The target is an S1 RNA-binding domain-containing protein from Tenacibaculum.

Target sequence: MTNKRTIANWEKLKLEIQIGDILYGEVFKVEPYGVYVDINKDFYGIVLAPYIGKRNISLDEFPKLGEKLKVMVIHFSEFNGEFTYVSLSMKKDDIH

Starting binder sequence: NEEEKKKLEKEFDELLEKAIKLAEKLAEKGKIELYEEIMALLSMVYRGFMYGAEDKEEKKDWYNFLARLYNWIEKKAKQ

Structure prediction before any mutation:
């Protein structure tokens, strides 16, 4: 069991992908605030509900577990170097 | 207009402050990972409201989302 979510790997990730990049990933967890996306990197992404692109979206309209998504990188999110994730958008204007 | 924009921004700032204080109570209870998760989420909500929203209606959407997130945080604080 190897911890791949290190500071060094976070900095490496920022060299591999950039804000505005288009990625493909798979939903692996659904929360009331958004969906977690496996982007085949050492860190996962989250699509927050407003970035799903439907106004006033209800929870039952979220992408489902296992659903494959086309997403755009918005930001590299963290707090004090902790709880690090890639913020993603699936809004149509962002992903075409 | 400018008055409506300032009012919405004030309401957002007040709700965000409440959310941060509620998250800080989780840290005081020793729930450090949950606190960090919430603070990272709140920073992205702030970015979405201030820089991501293209118009007033999108700013309102981010405010309403913050209200939903606040309720979720409040429930977590009771567990």
């Amino acid at each position: 069991m190897t911890n791949k979510r290190t500071i060094a790997n976070w900095e490496k990730l920022k060299l591999e992908i950039q804000i505005g990049d288009i990625l493909y990933g798979e939903v692996f967890k659904v929360e009331p605030y958004g969906v977690y996306v496996d982007i085949n990197k050492d860190f996962y992404g989250i699509v927050l509900a407003p970035y799903i692109g439907k106004r006033n979206i209800s929870l039952d309209e979220f992408p489902k577990l296992g659903e494959k998504l086309k997403v755009m990188v918005i930001h590299f999110s963290e707090f004090n170097g902790e709880f690090t994730y890639v913020s993603l958008s699936m809004k149509k204007d962002d992903i075409h | 207009n400018e008055e409506e924009k300032k009012k919405l921004e004030k309401e957002f700032d007040e709700l965000l402050e409440k959310a941060i204080k509620l998250a800080e109570k989780l840290a005081e209870k020793g729930k450090i990972e949950l606190y960090e998760e919430i603070m990272a989420l709140l920073s992205m909500v702030y970015r979405g409201f201030m820089y991501g929203a293209e118009d007033k209606e999108e700013k309102k959407d981010w405010y309403n989302f913050l209200a939903r997130l606040y309720n979720w945080i409040e429930k977590k604080a009771k567990q």

All structures and outcomes here are computed predictions, untested by experiment.

## Mutant 1

The starting binder serves as the template, the best design so far. Its Gly52, in helix 2, has no stable target contact and is mutated to Asp. Bearing this substitution, the binder is predicted to bind more strongly, and it becomes the template. Asp52 hydrogen-bonds to target Tyr51, probably because its carboxylate supplies an acceptor where glycine has no side chain.

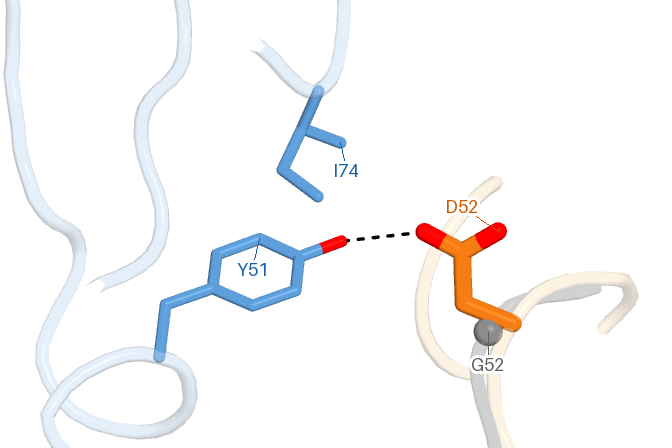
Gly52 to Asp near target Tyr51 and Ile74, with the old side chain gray, the new one orange and target residues blue. Here and below, any dashes link polar atoms that lie close in one sampled model; only those that persist from model to model count as bonds in the text.

## Mutant 2

The mutations, both in helix 2, are Met39 to Ile and Met44 to Tyr. Met39 touches target Phe79, and Met44 touches target His75, Ser77 and Ser87. Predicted affinity is sharply reduced, and the template stands. Ile39 still meets Phe79, while Tyr44 contacts target Leu48, His75, Ser77 and Tyr85 and hydrogen-bonds to His75. Binder Tyr35 loses Phe79, and binder Glu58 loses its salt bridge to target Lys91. Stiffer side chains may displace the binder, though neither mutation is isolated.

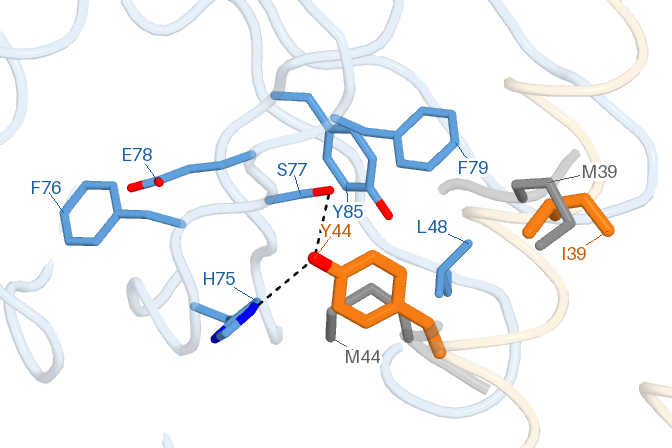
Met44 to Tyr and Met39 to Ile, with target Leu48, His75, Ser77, Phe79 and Tyr85.

## Mutant 3

Ala40 to Leu in helix 2 accompanies Phe65 to Leu in helix 3. Ala40 touches target Phe83, and Phe65 lies against target Tyr33, Leu48, Ala49 and Pro50. For predicted binding, the pair is beneficial, and both mutations enter the template. Leu40 reaches target Ser77, Glu78, Phe79, Phe83, Thr84 and Tyr85, while Leu65 gives up only Ala49. Fuller packing against this aromatic-rich patch is a plausible cause, but the credit cannot be divided.

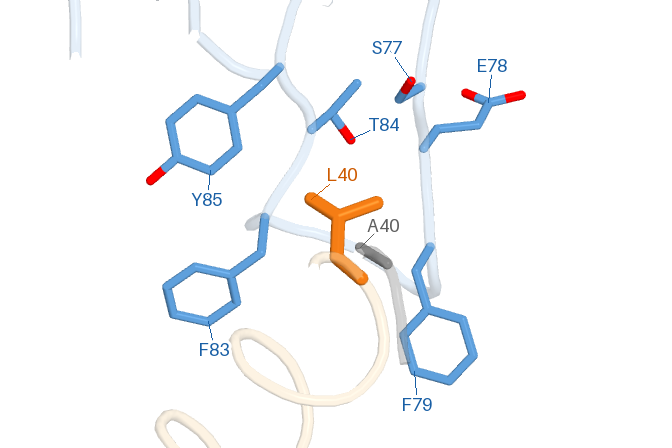
Ala40 to Leu, with target Ser77, Glu78, Phe79, Phe83, Thr84 and Tyr85.

## Mutant 4

Helix 3 receives Glu57 to Pro and Glu58 to His. The Glu57 backbone hydrogen-bonds to target Arg55, and Glu58 grazes target Arg55 and Lys91. This form is predicted to grip the target far less tightly and is discarded. It cannot be placed on the target reliably, so its contacts are unknown. Proline may distort the backbone, and losing acidic groups near basic target residues may also be costly.

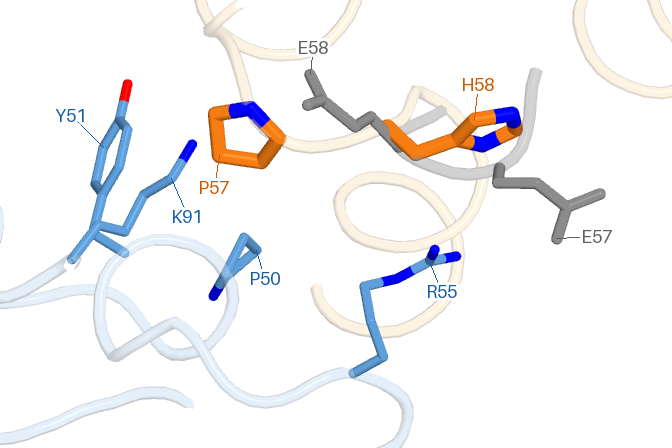
Glu57 to Pro and Glu58 to His, overlaid on the template's pose, with target Pro50, Tyr51, Arg55 and Lys91.

## Mutant 5

The mutation is Trp62 to Leu in helix 3, where the indole covers target Leu48, Pro50 and Tyr51. If the binder takes it on, its predicted engagement is impaired, so Trp62 stays. Leu62 touches only Pro50. It probably gives up the ring's coverage without offering Tyr51 any interaction in return.

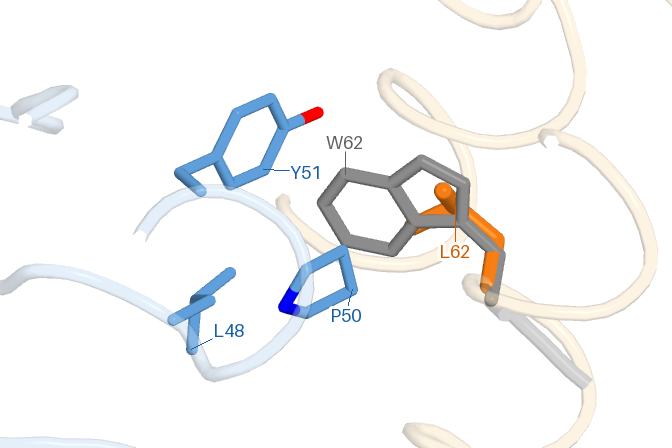
Trp62 to Leu, with target Leu48, Pro50 and Tyr51.

## Mutant 6

Trp62 to Thr is combined with Arg68 to Leu, also in helix 3. Trp62 covers target Leu48, Pro50 and Tyr51, and Arg68 hydrogen-bonds to the backbone of target Pro32 and Ile57. The predicted binding call is greatly weakened relative to the template, which is retained. Thr62 has no lasting contact, and Leu68 only brushes Pro32. Threonine seems too short and leucine cannot donate side-chain hydrogen bonds, so both may contribute.

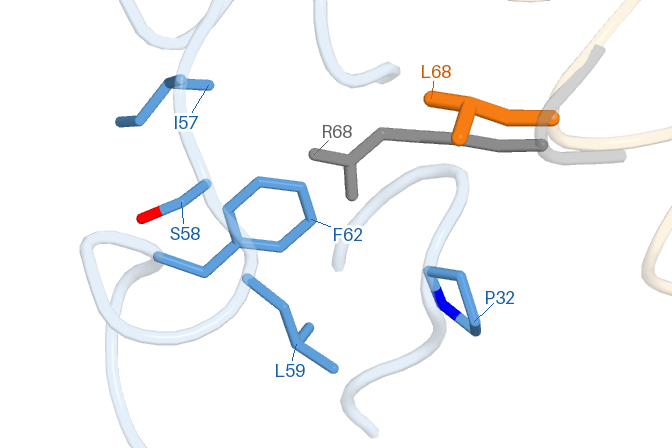
Arg68 to Leu, with target Pro32, Ile57 and Phe62.

## Mutant 7

Glu36 in helix 2, which rests against target Phe79 and Phe83, is mutated to Ile. Bearing this substitution, the binder is predicted to bind with about the same strength, and the template is unchanged. Ile36 touches target Glu82 instead of the rings, so its added hydrophobicity may go unused.

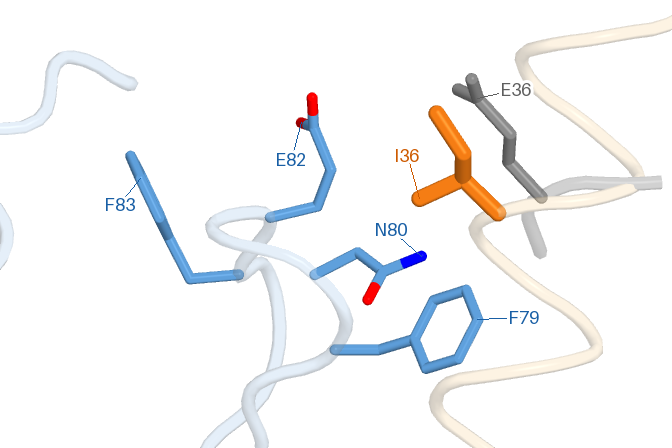
Glu36 to Ile, with target Phe79, Glu82 and Phe83.

## Mutant 8

The mutation is Glu37 to Ile, at a helix 2 position touching target Phe83. Predicted affinity is reduced, and Glu37 is kept. Ile37 still meets Phe83, while binder Met44 trades target Ile46 for His75. These contacts do not clearly explain the decline.

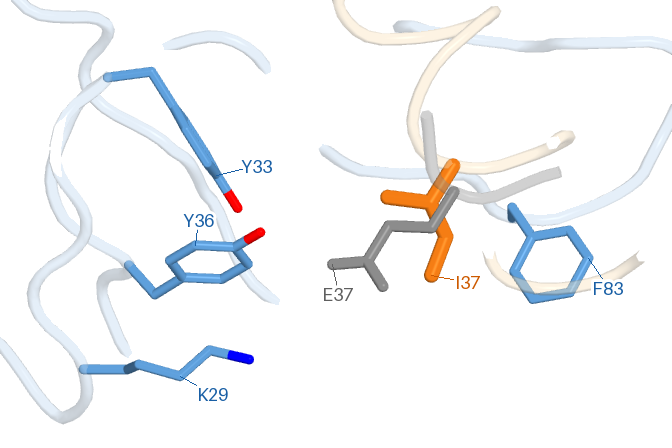
Glu37 to Ile, with target Lys29, Tyr33, Tyr36 and Phe83.

## Mutant 9

Leu65, lying against target Tyr33, Leu48 and Pro50, is mutated to Tyr. For predicted binding, this is harmful, and Leu65 remains. Tyr65 keeps those partners, adds target Ala49 and hydrogen-bonds to the Tyr33 backbone. However, binder Asp61 loses Pro50, and binder Arg68 loses its bond to the target Pro32 backbone. The larger, hydroxyl-bearing side chain may unsettle its neighbors.

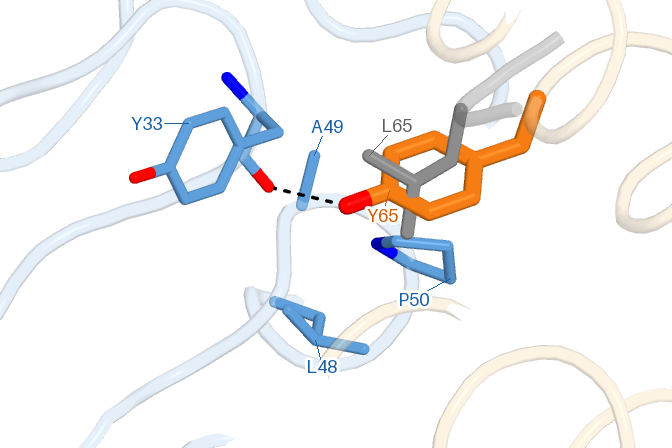
Leu65 to Tyr, with target Tyr33, Leu48, Ala49 and Pro50.

## Mutant 10

Trp62 to Met and Arg68 to Gln alter the residues that contact target Leu48, Pro50 and Tyr51 and the target Pro32 and Ile57 backbone, respectively. This form is predicted to grip much less tightly and is not adopted. Met62 retains Pro50 and Tyr51, but Gln68 scarcely reaches Pro32. The missing backbone bonds are a likely cause, with glutamine too short to replace arginine, though Met62 may contribute.

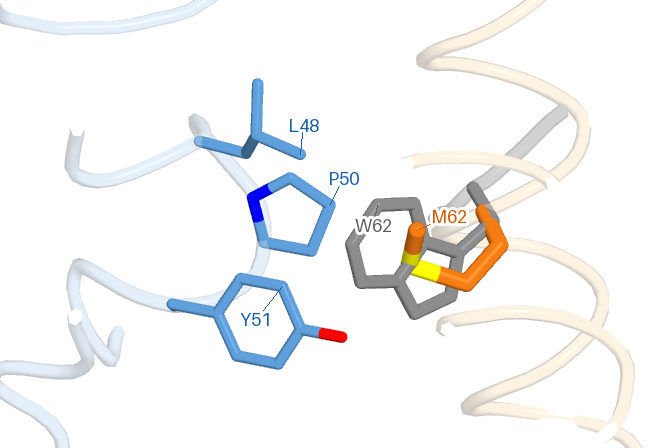
Trp62 to Met, with target Leu48, Pro50 and Tyr51.

## Mutant 11

The binder mutations are Glu33 to Tyr in helix 2 and Glu57 to Ser. Glu33 touches target Phe83, and the Glu57 backbone bonds to target Arg55. If the binder takes on both, its predicted engagement is roughly preserved, and the template stands. The new tyrosine still meets Phe83 and the serine hydrogen-bonds to Arg55, suggesting an even exchange.

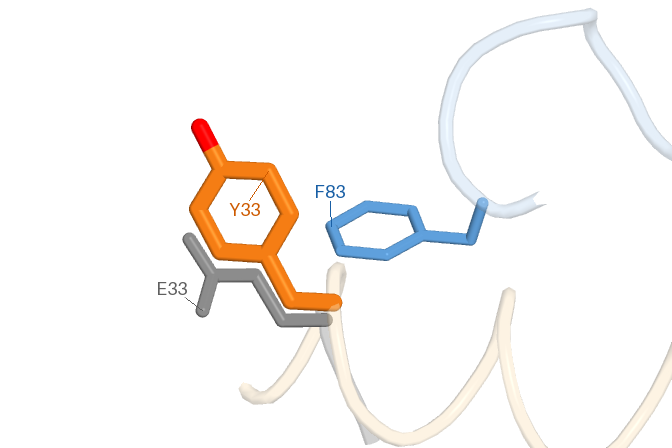
Glu33 to Tyr, with target Phe83.

## Mutant 12

Glu57 to Phe is paired with Arg68 to Gln. The original residues hydrogen-bond to target Arg55 and to the target Pro32 and Ile57 backbone, respectively. Binding is called much weaker than the template's in the prediction, and the pair is dropped. Phe57 keeps the backbone bond to Arg55, whereas Gln68 loses its bonds and binder Trp72 loses Pro32. This again implicates the removal of arginine without isolating it.

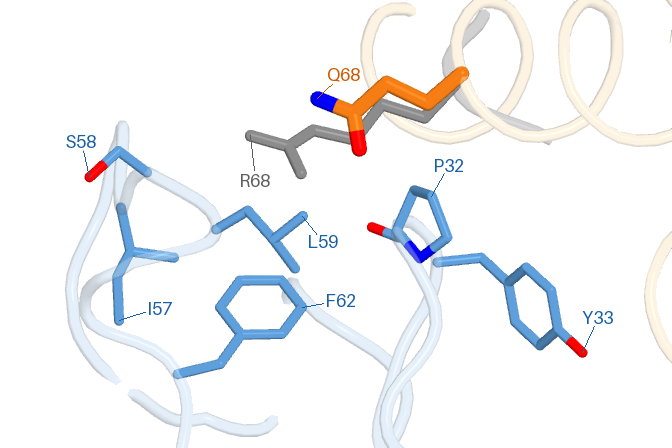
Arg68 to Gln, with target Pro32, Tyr33, Ile57 and Phe62.

## Mutant 13

Binder Glu33, touching target Phe83, is mutated to Val. With this substitution, the binder is predicted to bind about as strongly, and Glu33 stays. Val33 makes no persistent contact, so this position probably contributes little.

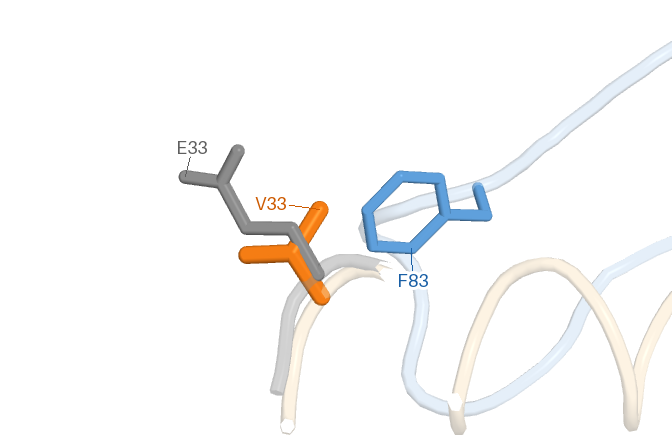
Glu33 to Val, with target Phe83.

## Mutant 14

The mutation is Met44 to Lys, where the methionine now sits against target Ile46, Leu48 and Ser77. Predicted affinity falls, and Met44 is retained. Lys44 hydrogen-bonds to target His75 and Ser77 but leaves Ile46 and Leu48, while binder Leu40 loses target Ser77 and Glu78. The polar bonds apparently fail to repay the lost hydrophobic packing.

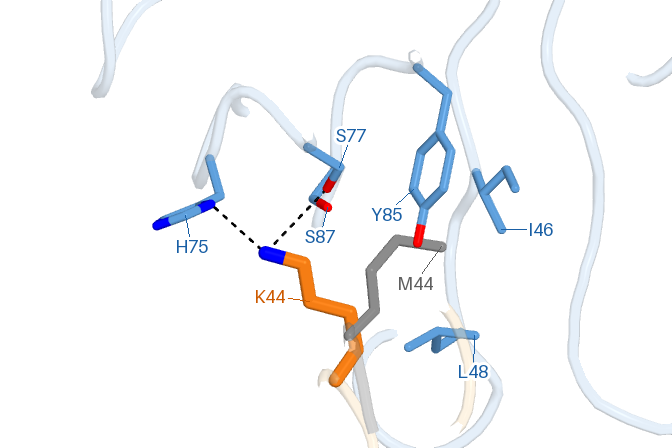
Met44 to Lys, with target Ile46, Leu48, His75 and Ser77.

## Mutant 15

Glu37 to Asp accompanies Arg68 to Trp. Glu37 touches target Phe83, and Arg68 bonds to the target Pro32 and Ile57 backbone. For predicted binding, the pair is very harmful, and the template is kept. Asp37 falls out of contact, and Trp68 lies against target Pro32 and Tyr33 without the backbone bonds. Binder Trp72 also loses its hydrogen bond to target Glu31. Aromatic packing seems a poor replacement for arginine's bonds, although the shorter Asp37 may share responsibility.

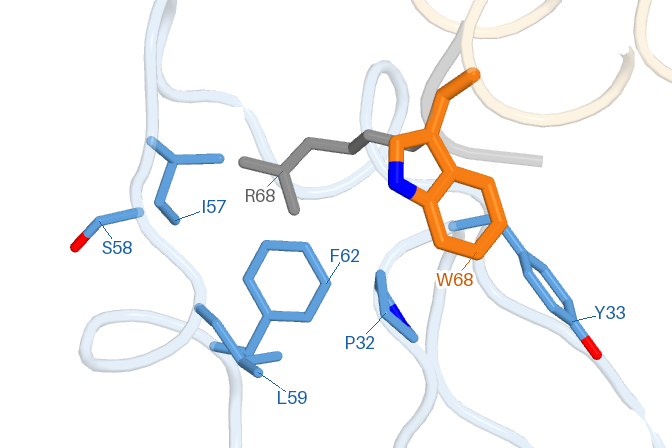
Arg68 to Trp, with target Pro32, Tyr33, Ile57 and Phe62.

## Mutant 16

Helix 3 receives Trp62 to Phe and Leu69 to Ile. Trp62 covers target Leu48, Pro50 and Tyr51, and Leu69 touches target Tyr33. This form is predicted to grip about as tightly and does not replace the template. The new phenylalanine keeps Pro50 and Tyr51, and Ile69 keeps Tyr33, suggesting that the Leu48 contact from position 62 is dispensable.

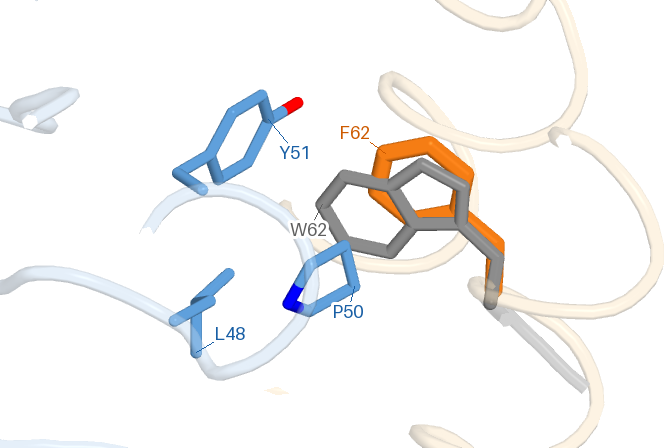
Trp62 to Phe, with target Leu48, Pro50 and Tyr51.

## Mutant 17

The mutations are Glu58 to Asp and Trp62 to Gln. Glu58 grazes target Arg55 and Lys91, and Trp62 covers target Leu48, Pro50 and Tyr51. If the binder takes on both, its predicted engagement is enhanced, and this mutant becomes the template. Asp58 forms a salt bridge with Arg55, while Gln62 rests on Pro50 and hydrogen-bonds to Tyr51. Binder Arg68 gains packing against target Tyr33 and Phe62. Well-placed polar groups appear to suit this loop, though the two mutations are not separated.

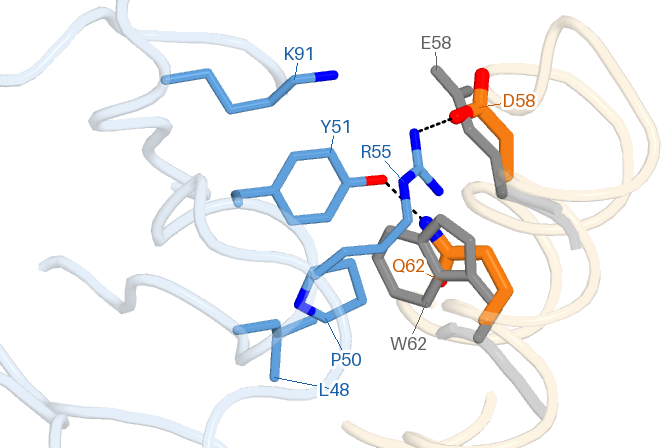
Trp62 to Gln and Glu58 to Asp, with target Pro50, Tyr51, Arg55 and Lys91.

## Mutant 18

Asp52 to Gly is combined with Asp61 to Glu in helix 3. Asp52 hydrogen-bonds to target Tyr51, while Asp61 touches target Pro50 and forms a salt bridge with target Arg55. The predicted binding call is weakened relative to the template, so both aspartates stay. Gly52 loses its contact. Glu61 still touches Pro50 and Arg55 but exchanges the salt bridge for a bond to the target Asn56 backbone. Mutant 1 suggests that losing Asp52 explains at least part of the decline.

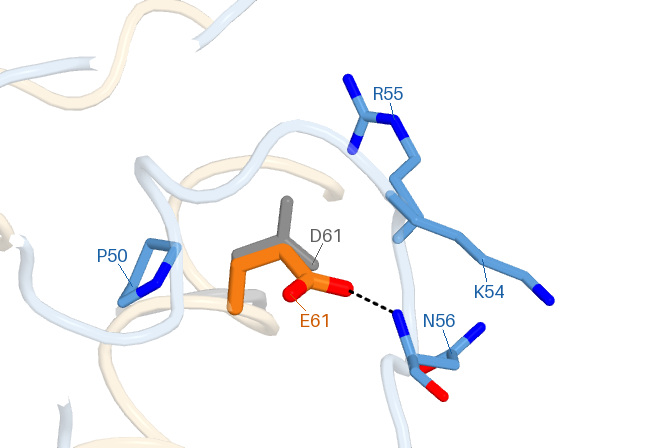
Asp61 to Glu, with target Pro50, Arg55 and Asn56.

## Mutant 19

The mutations are Glu36 to Leu and Leu69 to Ile. Glu36 touches target Phe79 and Phe83 near the like-charged target Glu82, and Leu69 touches target Tyr33. Bearing both substitutions, the binder is predicted to bind more strongly, and both are carried forward. Ile69 keeps Tyr33, and binder Arg47 gains a hydrogen bond to target His75. Leu36 removes the charge and, unlike Ile36 in mutant 7, stays against both rings. That combination may explain the gain, although a contribution from Ile69 cannot be excluded.

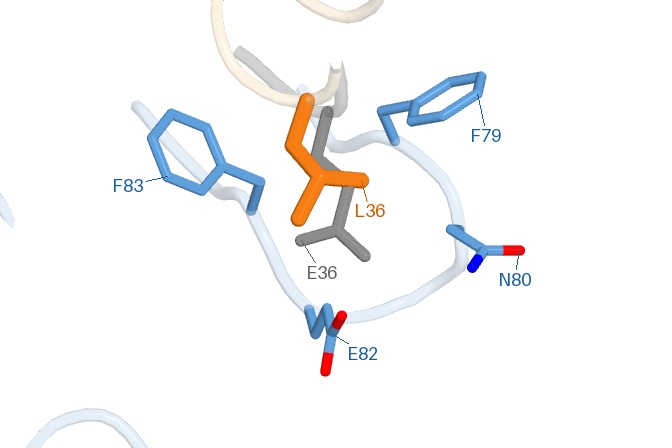
Glu36 to Leu, with target Phe79, Glu82 and Phe83.

## The resulting design

Mutant 19 is the best design overall, with a confidently modelled interface and far stronger predicted binding than the starting binder. It carries Leu36, Leu40, Asp52, Asp58, Gln62, Leu65 and Ile69.

Final binder sequence: NEEEKKKLEKEFDELLEKAIKLAEKLAEKGKIELYLEIMLLLSMVYRGFMYDAEDKEDKKDQYNLLARIYNWIEKKAKQ

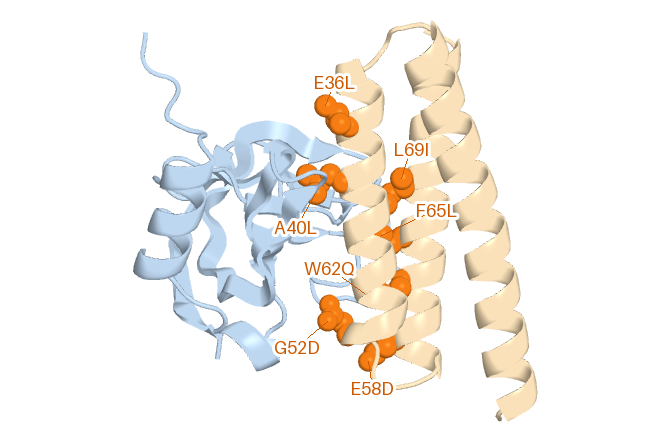
The final complex, with the target pale blue, the binder pale orange and side chains that differ from the start as orange spheres.

## What the predictions favor

Along binder helix 2, the predictions favor nonpolar side chains against the target's strands: Leu36, Met39 and Leu40 around target Phe79 and Phe83, and a flexible Met44 against target Ile46 and Leu48. Glu is preferred at binder position 37, whereas position 33 is tolerant.

The target loop bearing Tyr51 and Arg55 favors polar partners. Binder Asp52 and Gln62 hydrogen-bond to Tyr51, and binder Asp58 and Asp61 pair with Arg55. Further along helix 3, aliphatic residues at 65 and 69 and Trp72 gather around target Tyr33, while Arg68 bonds to the target Pro32 and Ile57 backbone. Every mutant lacking that arginine fares much worse, though each carries a second mutation.

The predictions argue against Lys44, Ile37, Tyr65 and Leu62 in the binder, and against the pairs Ile39 with Tyr44 and Pro57 with His58. They favor a new hydrogen bond when it leaves the surrounding packing and backbone bonds intact.